The target was methylated-DNA--protein-cysteine methyltransferase.

Target sequence: MTYVYLLDSPLGRLALAGSDTALTQLALPGDELPANATPGTTAVLEEAAAQLRAYFAGSSAPFDVPLDHSGQPPFTGAVLRELARVGYGETLSYGQLAARAGQPAAVRAVGNACARNPLPLFVPCHRVVRSDGTLGNYRGGLAAKHWLLELEAGSGTQPGPAAV

Starting nanobody binder, numbered sequentially along the chain: QVQLVETGGGLVQPGGSLKLSCAASGSTFGIGSMGWYRQAPGKQRELVATMLRTGLYYSEDSVKGRFTISRDNAKNTVYLQMNSLKPEDTAVYYCNALSILLGLETYWGQGTQVTVSS

Computed backbone of the complex, before any changes:
């Protein structure tokens, strides 16, 4: 019923999990692998893998595969749905995401929802940053967050200095 | 394929300032984040700050408020302005650069010594 497909990437080995109808999880290097999943593939998993390979090669096309968000608490689900709408090369703050998810004061809960995101990349939690211009954490590690944001960066602009 | 050359280190009295510079040369296509790490005698190398081409950045709390990171994207050069220097800032400072072509591996410079001594 649920299958696991392994995919090499610039971030390391990834695991895609899903059914004939939807993706349920992407495990980054260091994540726990999906429990009770059988090695195998489906049309959904093959399409998701093809889109990931294109993304890692620099495609800015939005991901277009069905995602299964079932089993998320209601606010976490709202955060992940709003996050899925953040486009390639765009970023927003944790506070902006909290407001879009309907609870503008719930910044810590948004951070927790991002940290527990079962579908990184497809639900682009790497695109959530702090309002002061700092990156914030990422479950795949800060190096992966840097890499993903640099992949998505457009042609060179000249940033101003940042006090650290 | 990429060389990182640091300059600007030296000896300074407490409360003084230094500006470090690091230029990337060679096959610089794909260079993204650039930044600074430091290693004090007998300690592990630690992140000071990194900056993406977009200006997003990350630093550890230990240097908060005293340093300024900046970069010139056209020159593939990152800078670290260090103010209000303390003896605890004494270290070798290393430039580091991410290339999207290397996955998560990065390039390192040879390092420049900063010594803060009364």
């Amino acid at each position: 019923m649920t299958y696991v497909y392994l995919l090499d990437s610039p971030l390391g080995r990834l695991a895609l999990a899903g059914s004939d109808t939807a993706l349920t999880q992407l495990a980054l290097p260091g994540d726990e692998l999906p429990a009770n999943a059988t090695p195998g593939t489906t049309a959904v998993l093959e399409e998701a893998a093809a889109q990931l390979r294109a993304y890692f090669a620099g495609s800015s096309a939005p991901f277009d595969v069905p995602l299964d968000h079932s089993g998320q608490p209601p606010f976490t689900g709202a955060v992940l749905r709003e996050l899925a709408r953040v486009g390639y090369g765009e970023t927003l703050s944790y506070g902006q995401l909290a407001a879009r998810a309907g609870q503008p004061a719930a910044v810590r809960a948004v951070g927790n929802a991002c940290a527990r995101n079962p579908l990184p990349l497809f639900v682009p939690c790497h695109r959530v940053v702090r309002s002061d211009g700092t990156l914030g954490n990422y479950r795949g590690g800060l190096a992966a967050k840097h890499w993903l944001l640099e992949l998505e960066a457009g042609s060179g602009t000249q940033p101003g200095p940042a006090a650290v | 394929q990429v060389q990182l050359v640091e300059t600007g280190g030296g000896l300074v009295q407490p409360g003084g300032s230094l500006k470090l510079s690091c230029a990337a040369s060679g096959s610089t296509f794909g260079i993204g984040s650039m930044g600074w790490y430091r290693q004090a005698p007998g300690k592990q190398r630690e992140l000071v700050a990194t900056m993406l081409r977009t200006g997003l950045y990350y630093s550890e709390d230990s240097v908060k408020g005293r340093f300024t990171i900046s970069r010139d994207n056209a020159k593939n050069t990152v800078y670290l302005q260090m103010n209000s220097l303390k003896p605890e800032d004494t270290a070798v400072y290393y430039c580091n650069a991410l290339s999207i072509l290397l996955g998560l591996e990065t390039y390192w410079g040879q390092g420049t010594q900063v010594t803060v001594s009364s």

Nothing was measured in the laboratory; all structures and effects on binding are computed predictions.

## Variant 1: Y57R

The binder's Y57, in CDR2, paired its backbone with target G133 and L135, lay against G133, T134, A162 and V164, and hydrogen-bonded to A163. Relative to the starting design, Y57R was predicted to bind worse. Arginine kept the backbone pairing and bonded to the backbone of target D132, but lost contact with the target's C-terminal tail, and the pose shifted. The ring probably helped hold that tail.

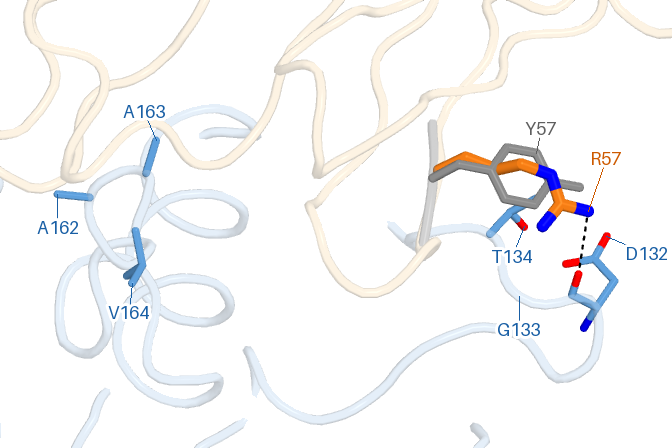
Y57R, with the old side chain gray, the new one orange, and target residues including D132, T134 and V164 blue. Each close-up shows one of several predicted models, with close polar atoms joined by dashes; the text counts only contacts that most of the models share.

## Variant 2: T50I

T50, in the binder's CDR2, rested against target H146. With T50I, predicted engagement with the target faded sharply. No reliable pose emerged, so contacts could not explain the result.

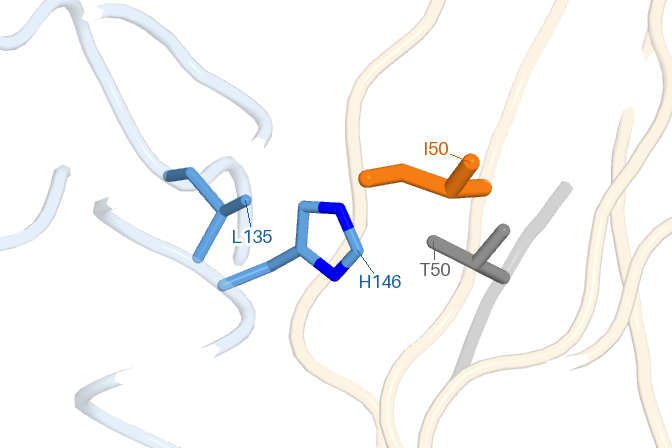
T50I beside target L135 and H146.

## Variant 3: Y57L

Y57L replaced the CDR2 tyrosine that bridged target G133 and T134 to the tail. The prediction made the binder far less potent at binding than the starting design, and its placement was uncertain. Leucine is hydrophobic but, like arginine, lacks the flat ring and hydroxyl that this site may need.

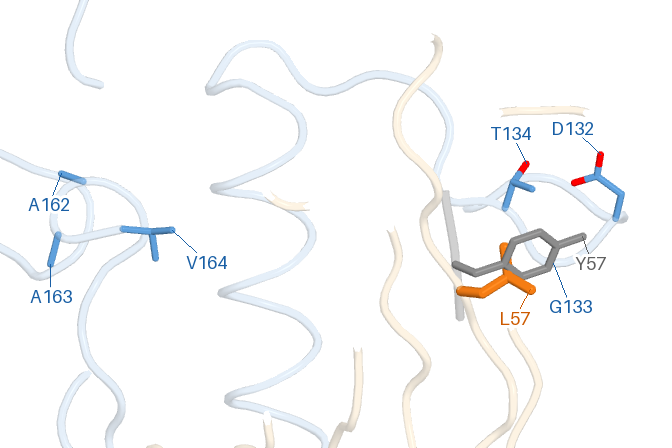
Y57L with target G133, T134, A162 and V164.

## Variant 4: L104I

The binder's L104, in CDR3, sat on a hydrophobic patch formed by target L11, A143 and W147. After L104I, computed affinity worsened greatly, and no dependable complex was found. Isoleucine is the same size but branches nearer the backbone, suggesting that shape mattered here.

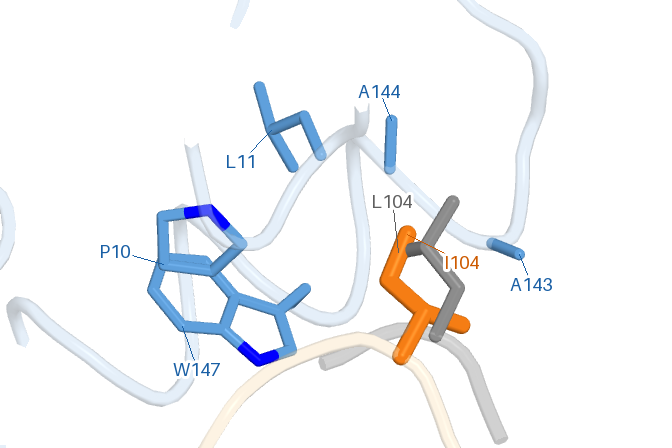
L104I near target L11, A143 and W147.

## Variant 5: G103M

G103, in the binder's CDR3, only grazed target P10 and W147. Compared with the starting design, G103M was expected to bind far worse. The binder could not be placed with confidence. Perhaps the loop had no room for a side chain, or needed a backbone conformation that favors glycine.

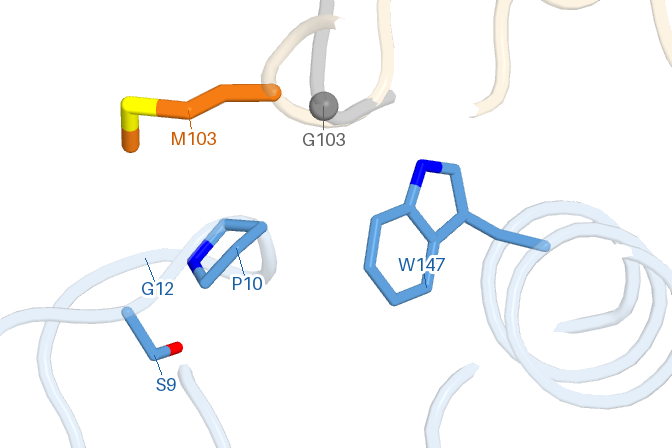
G103M with target S9, P10, G12 and W147.

## Variant 6: S33A

The binder's S33, in CDR1, hydrogen-bonded through its backbone to target E150. With S33A, modelled engagement intensified, and this became the best design so far.

Alanine kept that bond, which needs no hydroxyl. Elsewhere, binder M51 met target P159 and binder D72 bonded to target Q158, while binder T50 lost its packing against target H146. Any benefit was probably indirect, through a small adjustment of nearby loops.

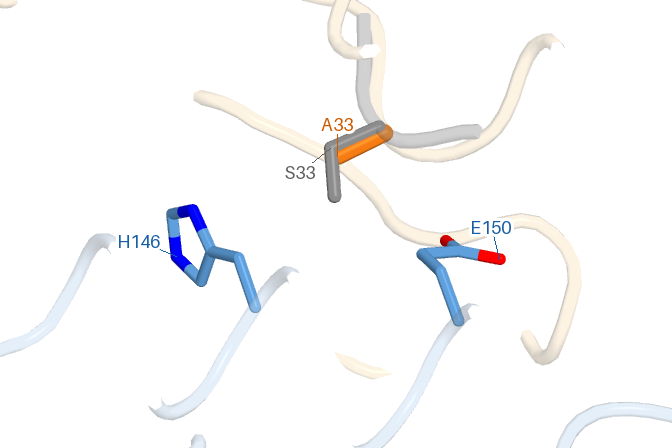
S33A beside target H146 and E150.

## Variant 7: G103A

On the S33A background, G103A added a methyl group where CDR3 brushed target P10 and W147. This was predicted to render the binder much less potent at binding, and it gave no trustworthy pose. Since alanine fared like methionine, the loop may depend on glycine itself.

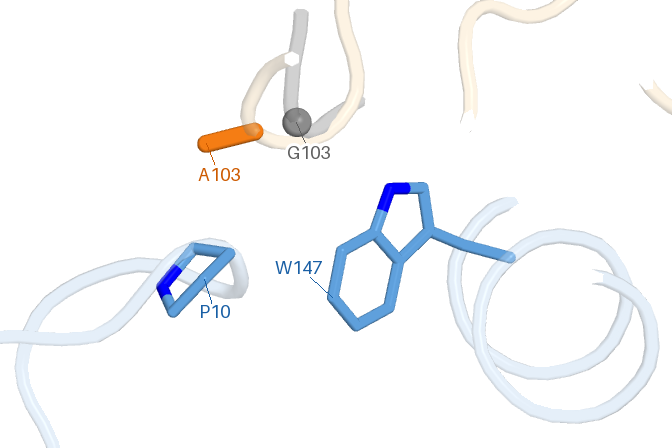
G103A near target P10 and W147.

## Variant 8: L56V

The binder's L56, in CDR2, nestled against target V129, G133 and L135. After L56V, predicted affinity fell far below that of the S33A design. The pose was unresolved, but the shorter valine may have failed to reach this largely nonpolar surface.

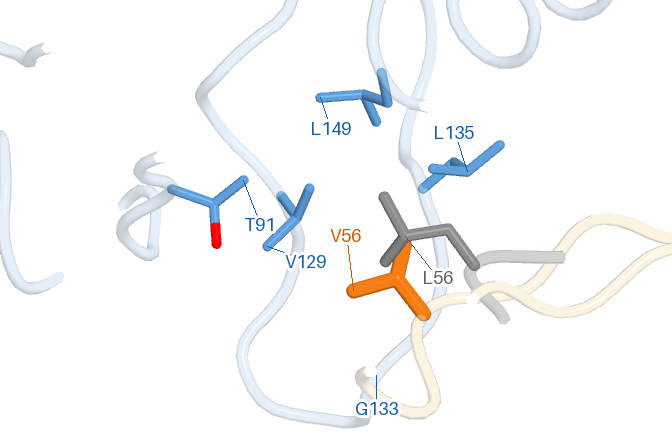
L56V with target V129, G133 and L135.

## Variant 9: Y58D

In the S33A design, Y58 of CDR2 made only glancing contact with target L135 and H146. Relative to that design, Y58D was predicted to bind far better, making S33A+Y58D the best design so far.

Aspartate settled against target L135 and hydrogen-bonded to H146. Binder R71 regained a backbone bond to target Q158, while the M51 and D72 contacts gained with S33A disappeared. A short carboxylate can accept a hydrogen bond from histidine, and it probably suited this spot better than a bulky, loosely engaged ring.

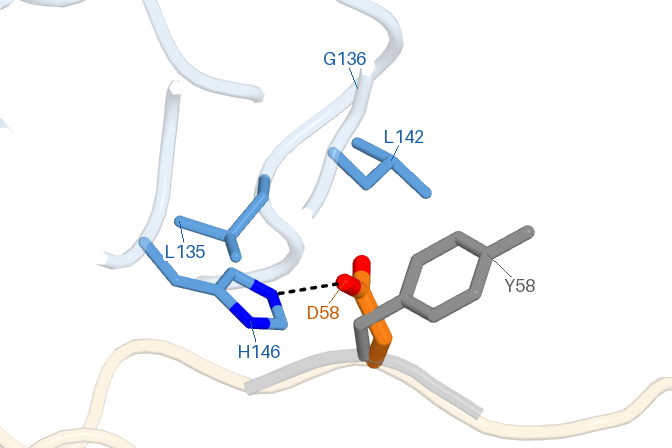
Y58D beside target L135, L142 and H146.

## Variant 10: L104Y

L104Y put an aromatic ring where the CDR3 leucine touched target L11, A143 and W147. Against S33A+Y58D, computed engagement faded steeply. Tyrosine kept those partners and added a bond to the backbone of target A144. However, binder L98 lost its packing with target W147 and E150, as did binder I100 with target L151. The larger ring apparently unseated its neighbors.

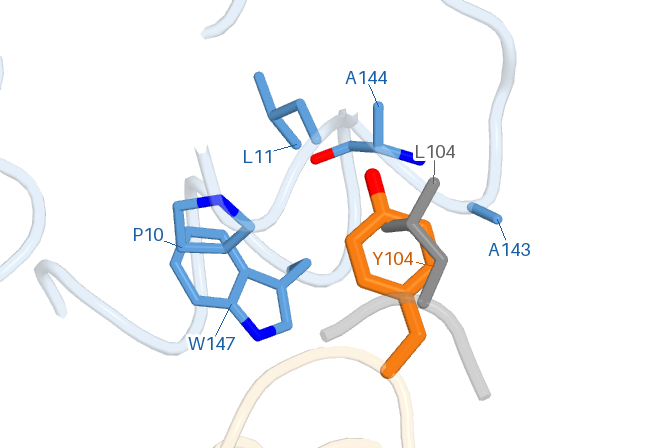
L104Y with target L11, A143, A144 and W147.

## Variant 11: L104I

Made this time in S33A+Y58D, L104I changed the branching of the CDR3 residue facing target L11, A143 and W147. The modelled binder became far less potent at binding. Isoleucine held the patch and reached target A144, and binder G103 gained a backbone bond to target W147. Yet binder I100 lost its own bond to W147 and its contact with target L151, and binder L98 left target E150. The altered branching likely disturbed how the loop sat.

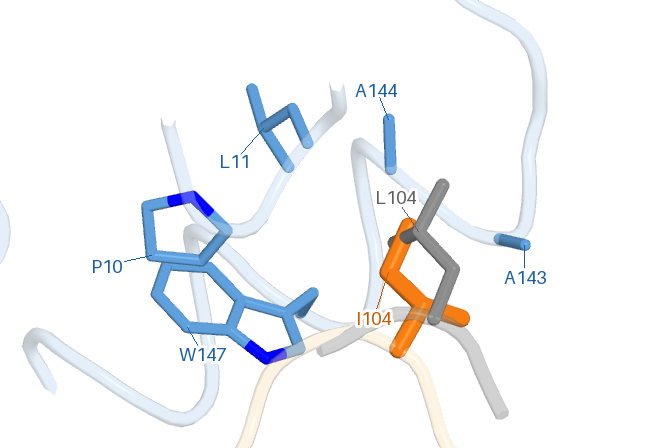
L104I with target L11, A143, A144 and W147.

## Variant 12: I100F

The binder's I100, in CDR3, lay against target W147, E150 and L151, with a backbone bond to W147. After I100F, predicted affinity worsened greatly. Phenylalanine retained these contacts and binder G103 bonded to target W147, but binder L98 and L104 lost target E150 and A143, respectively. The extra bulk may have loosened the surrounding fit.

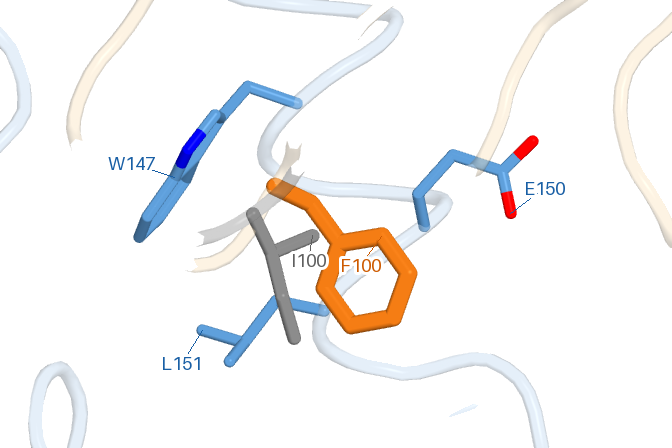
I100F beside target W147, E150 and L151.

## Variant 13: L104K

L104K introduced a charge where the CDR3 leucine covered target L11, A143 and W147. Relative to the best design so far, it was expected to bind far worse. Lysine kept only W147, while binder L98 and I100 slipped off target E150 and L151, respectively. A flexible, charged chain was probably a poor match for this nonpolar patch.

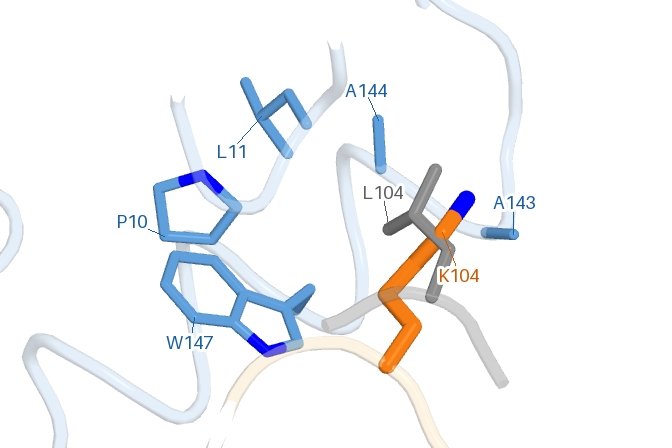
L104K near target L11, A143 and W147.

## Variant 14: R53Y

The binder's R53, in CDR2, held target E150 through hydrogen bonds, packing and a salt bridge. With R53Y, predicted engagement faded.

Tyrosine kept the backbone bond to E150 but turned toward target S155, G156, Q158 and G160. The pose shifted: CDR1 gained contacts with target G156 and T157, while binder M51 and Y57 lost target A162, and Y57 also lost target V164. The new contacts seemingly did not repay those surrendered.

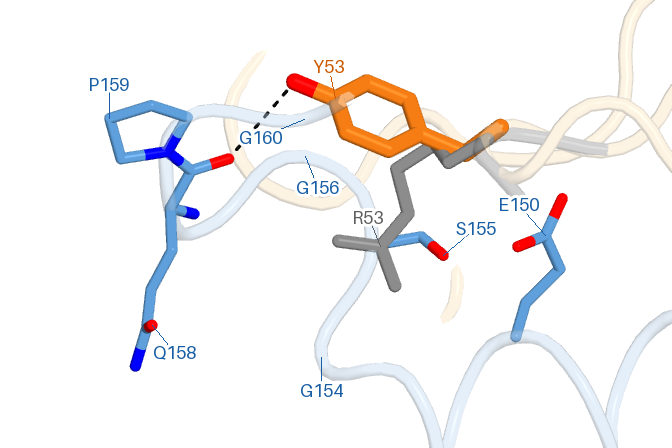
R53Y with target E150, S155, G156, Q158 and G160.

## Variant 15: G55Y

G55, in the binder's CDR2, lightly touched target G133 and P159. G55Y was predicted to leave the binder much less potent at binding than the best design so far. No convincing pose was obtained, though a large ring could plausibly crowd the target's tail or strain the binder's turn.

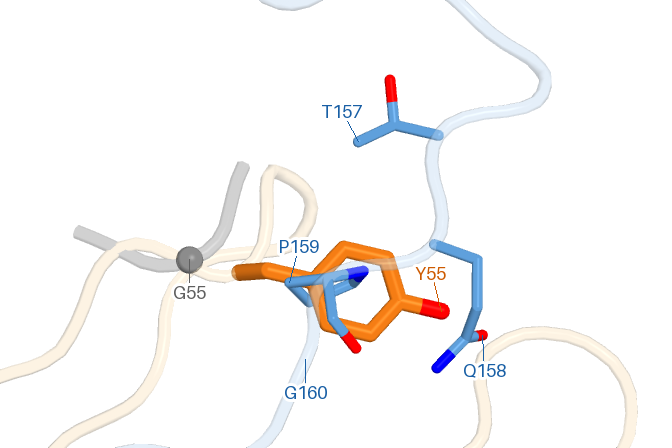
G55Y laid onto the earlier design's pose, with target T157, Q158, P159 and G160.

## Variant 16: L104S

L104S placed a small polar residue where the CDR3 leucine met target L11, A143 and W147. Computed affinity dropped sharply. Serine reached only W147, binder I100 lost its backbone bond to that residue, and binder L98 lost target E150. Serine was likely too small and polar to fill the patch.

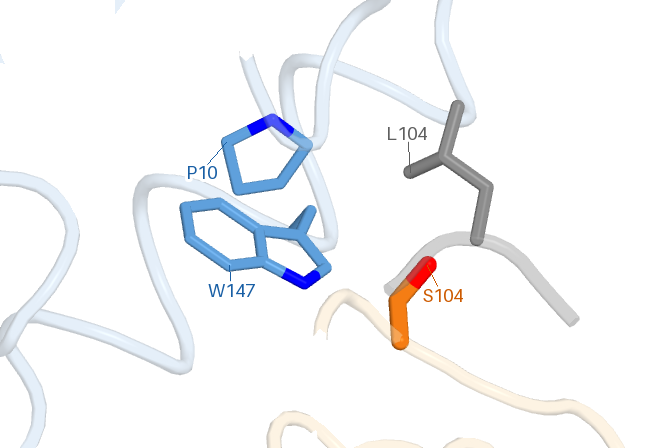
L104S near target P10 and W147, with the old binder laid onto the new pose.

## Variant 17: R53T

R53T replaced the CDR2 arginine that lay against target E150 and formed hydrogen bonds and a salt bridge with it. Relative to the best design so far, it was predicted to bind about the same, and it was not carried forward.

Threonine still touched and hydrogen-bonded to E150. Binder D58 traded its bond to target H146 for a salt bridge with target R130, binder T50 returned to H146, and binder R71 lost its bond to target Q158. Taken with R53Y, this suggests that staying against E150 mattered more than charge, although the new salt bridge may have compensated.

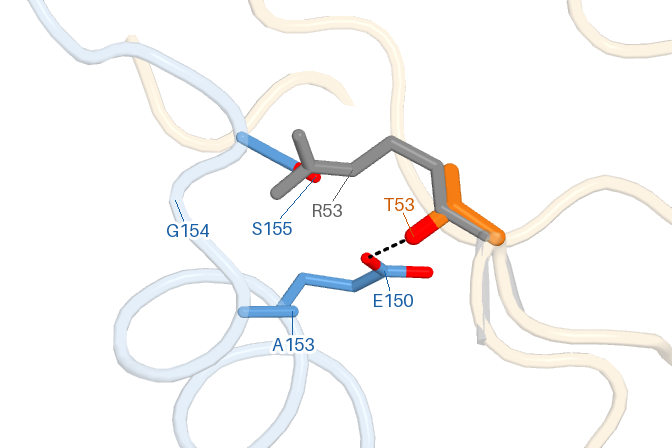
R53T beside target E150, A153, G154 and S155.

## The final design

The best design overall was S33A+Y58D, which had a confidently modelled interface and was predicted to bind far better than the start.

Final sequence: QVQLVETGGGLVQPGGSLKLSCAASGSTFGIGAMGWYRQAPGKQRELVATMLRTGLYDSEDSVKGRFTISRDNAKNTVYLQMNSLKPEDTAVYYCNALSILLGLETYWGQGTQVTVSS

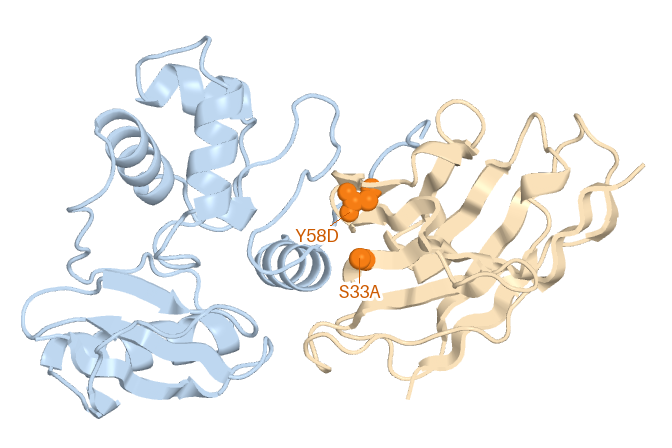
The whole final complex, with the target pale blue, the binder pale orange, and the S33A+Y58D side chains as orange spheres.

## What this target wants from a binder

The predictions favored closely fitted hydrophobic side chains around the target helix carrying H146, W147 and E150. Binder L52, L98, I100 and L104 supplied them, although L52 and L98 were never varied. Position 104 preferred leucine to larger, smaller, charged or differently branched residues, and position 100 preferred isoleucine to phenylalanine.

Along the target loop around G133 and L135, the predictions favored leucine at binder position 56 and tyrosine at 57. Aspartate at 58, facing target H146, gave the largest predicted gain. Near target E150, they favored alanine over serine at binder position 33, and a hydrogen-bonding arginine or threonine over tyrosine at 53. Binder framework residues, including G65, F67 and I69, held the target's tail through backbone bonds, but were not tested.

The predictions argued against adding side chains at binder G55 or G103, shortening L56, or putting isoleucine at 50. They also disfavored replacements that gained a local contact while dislodging their neighbors.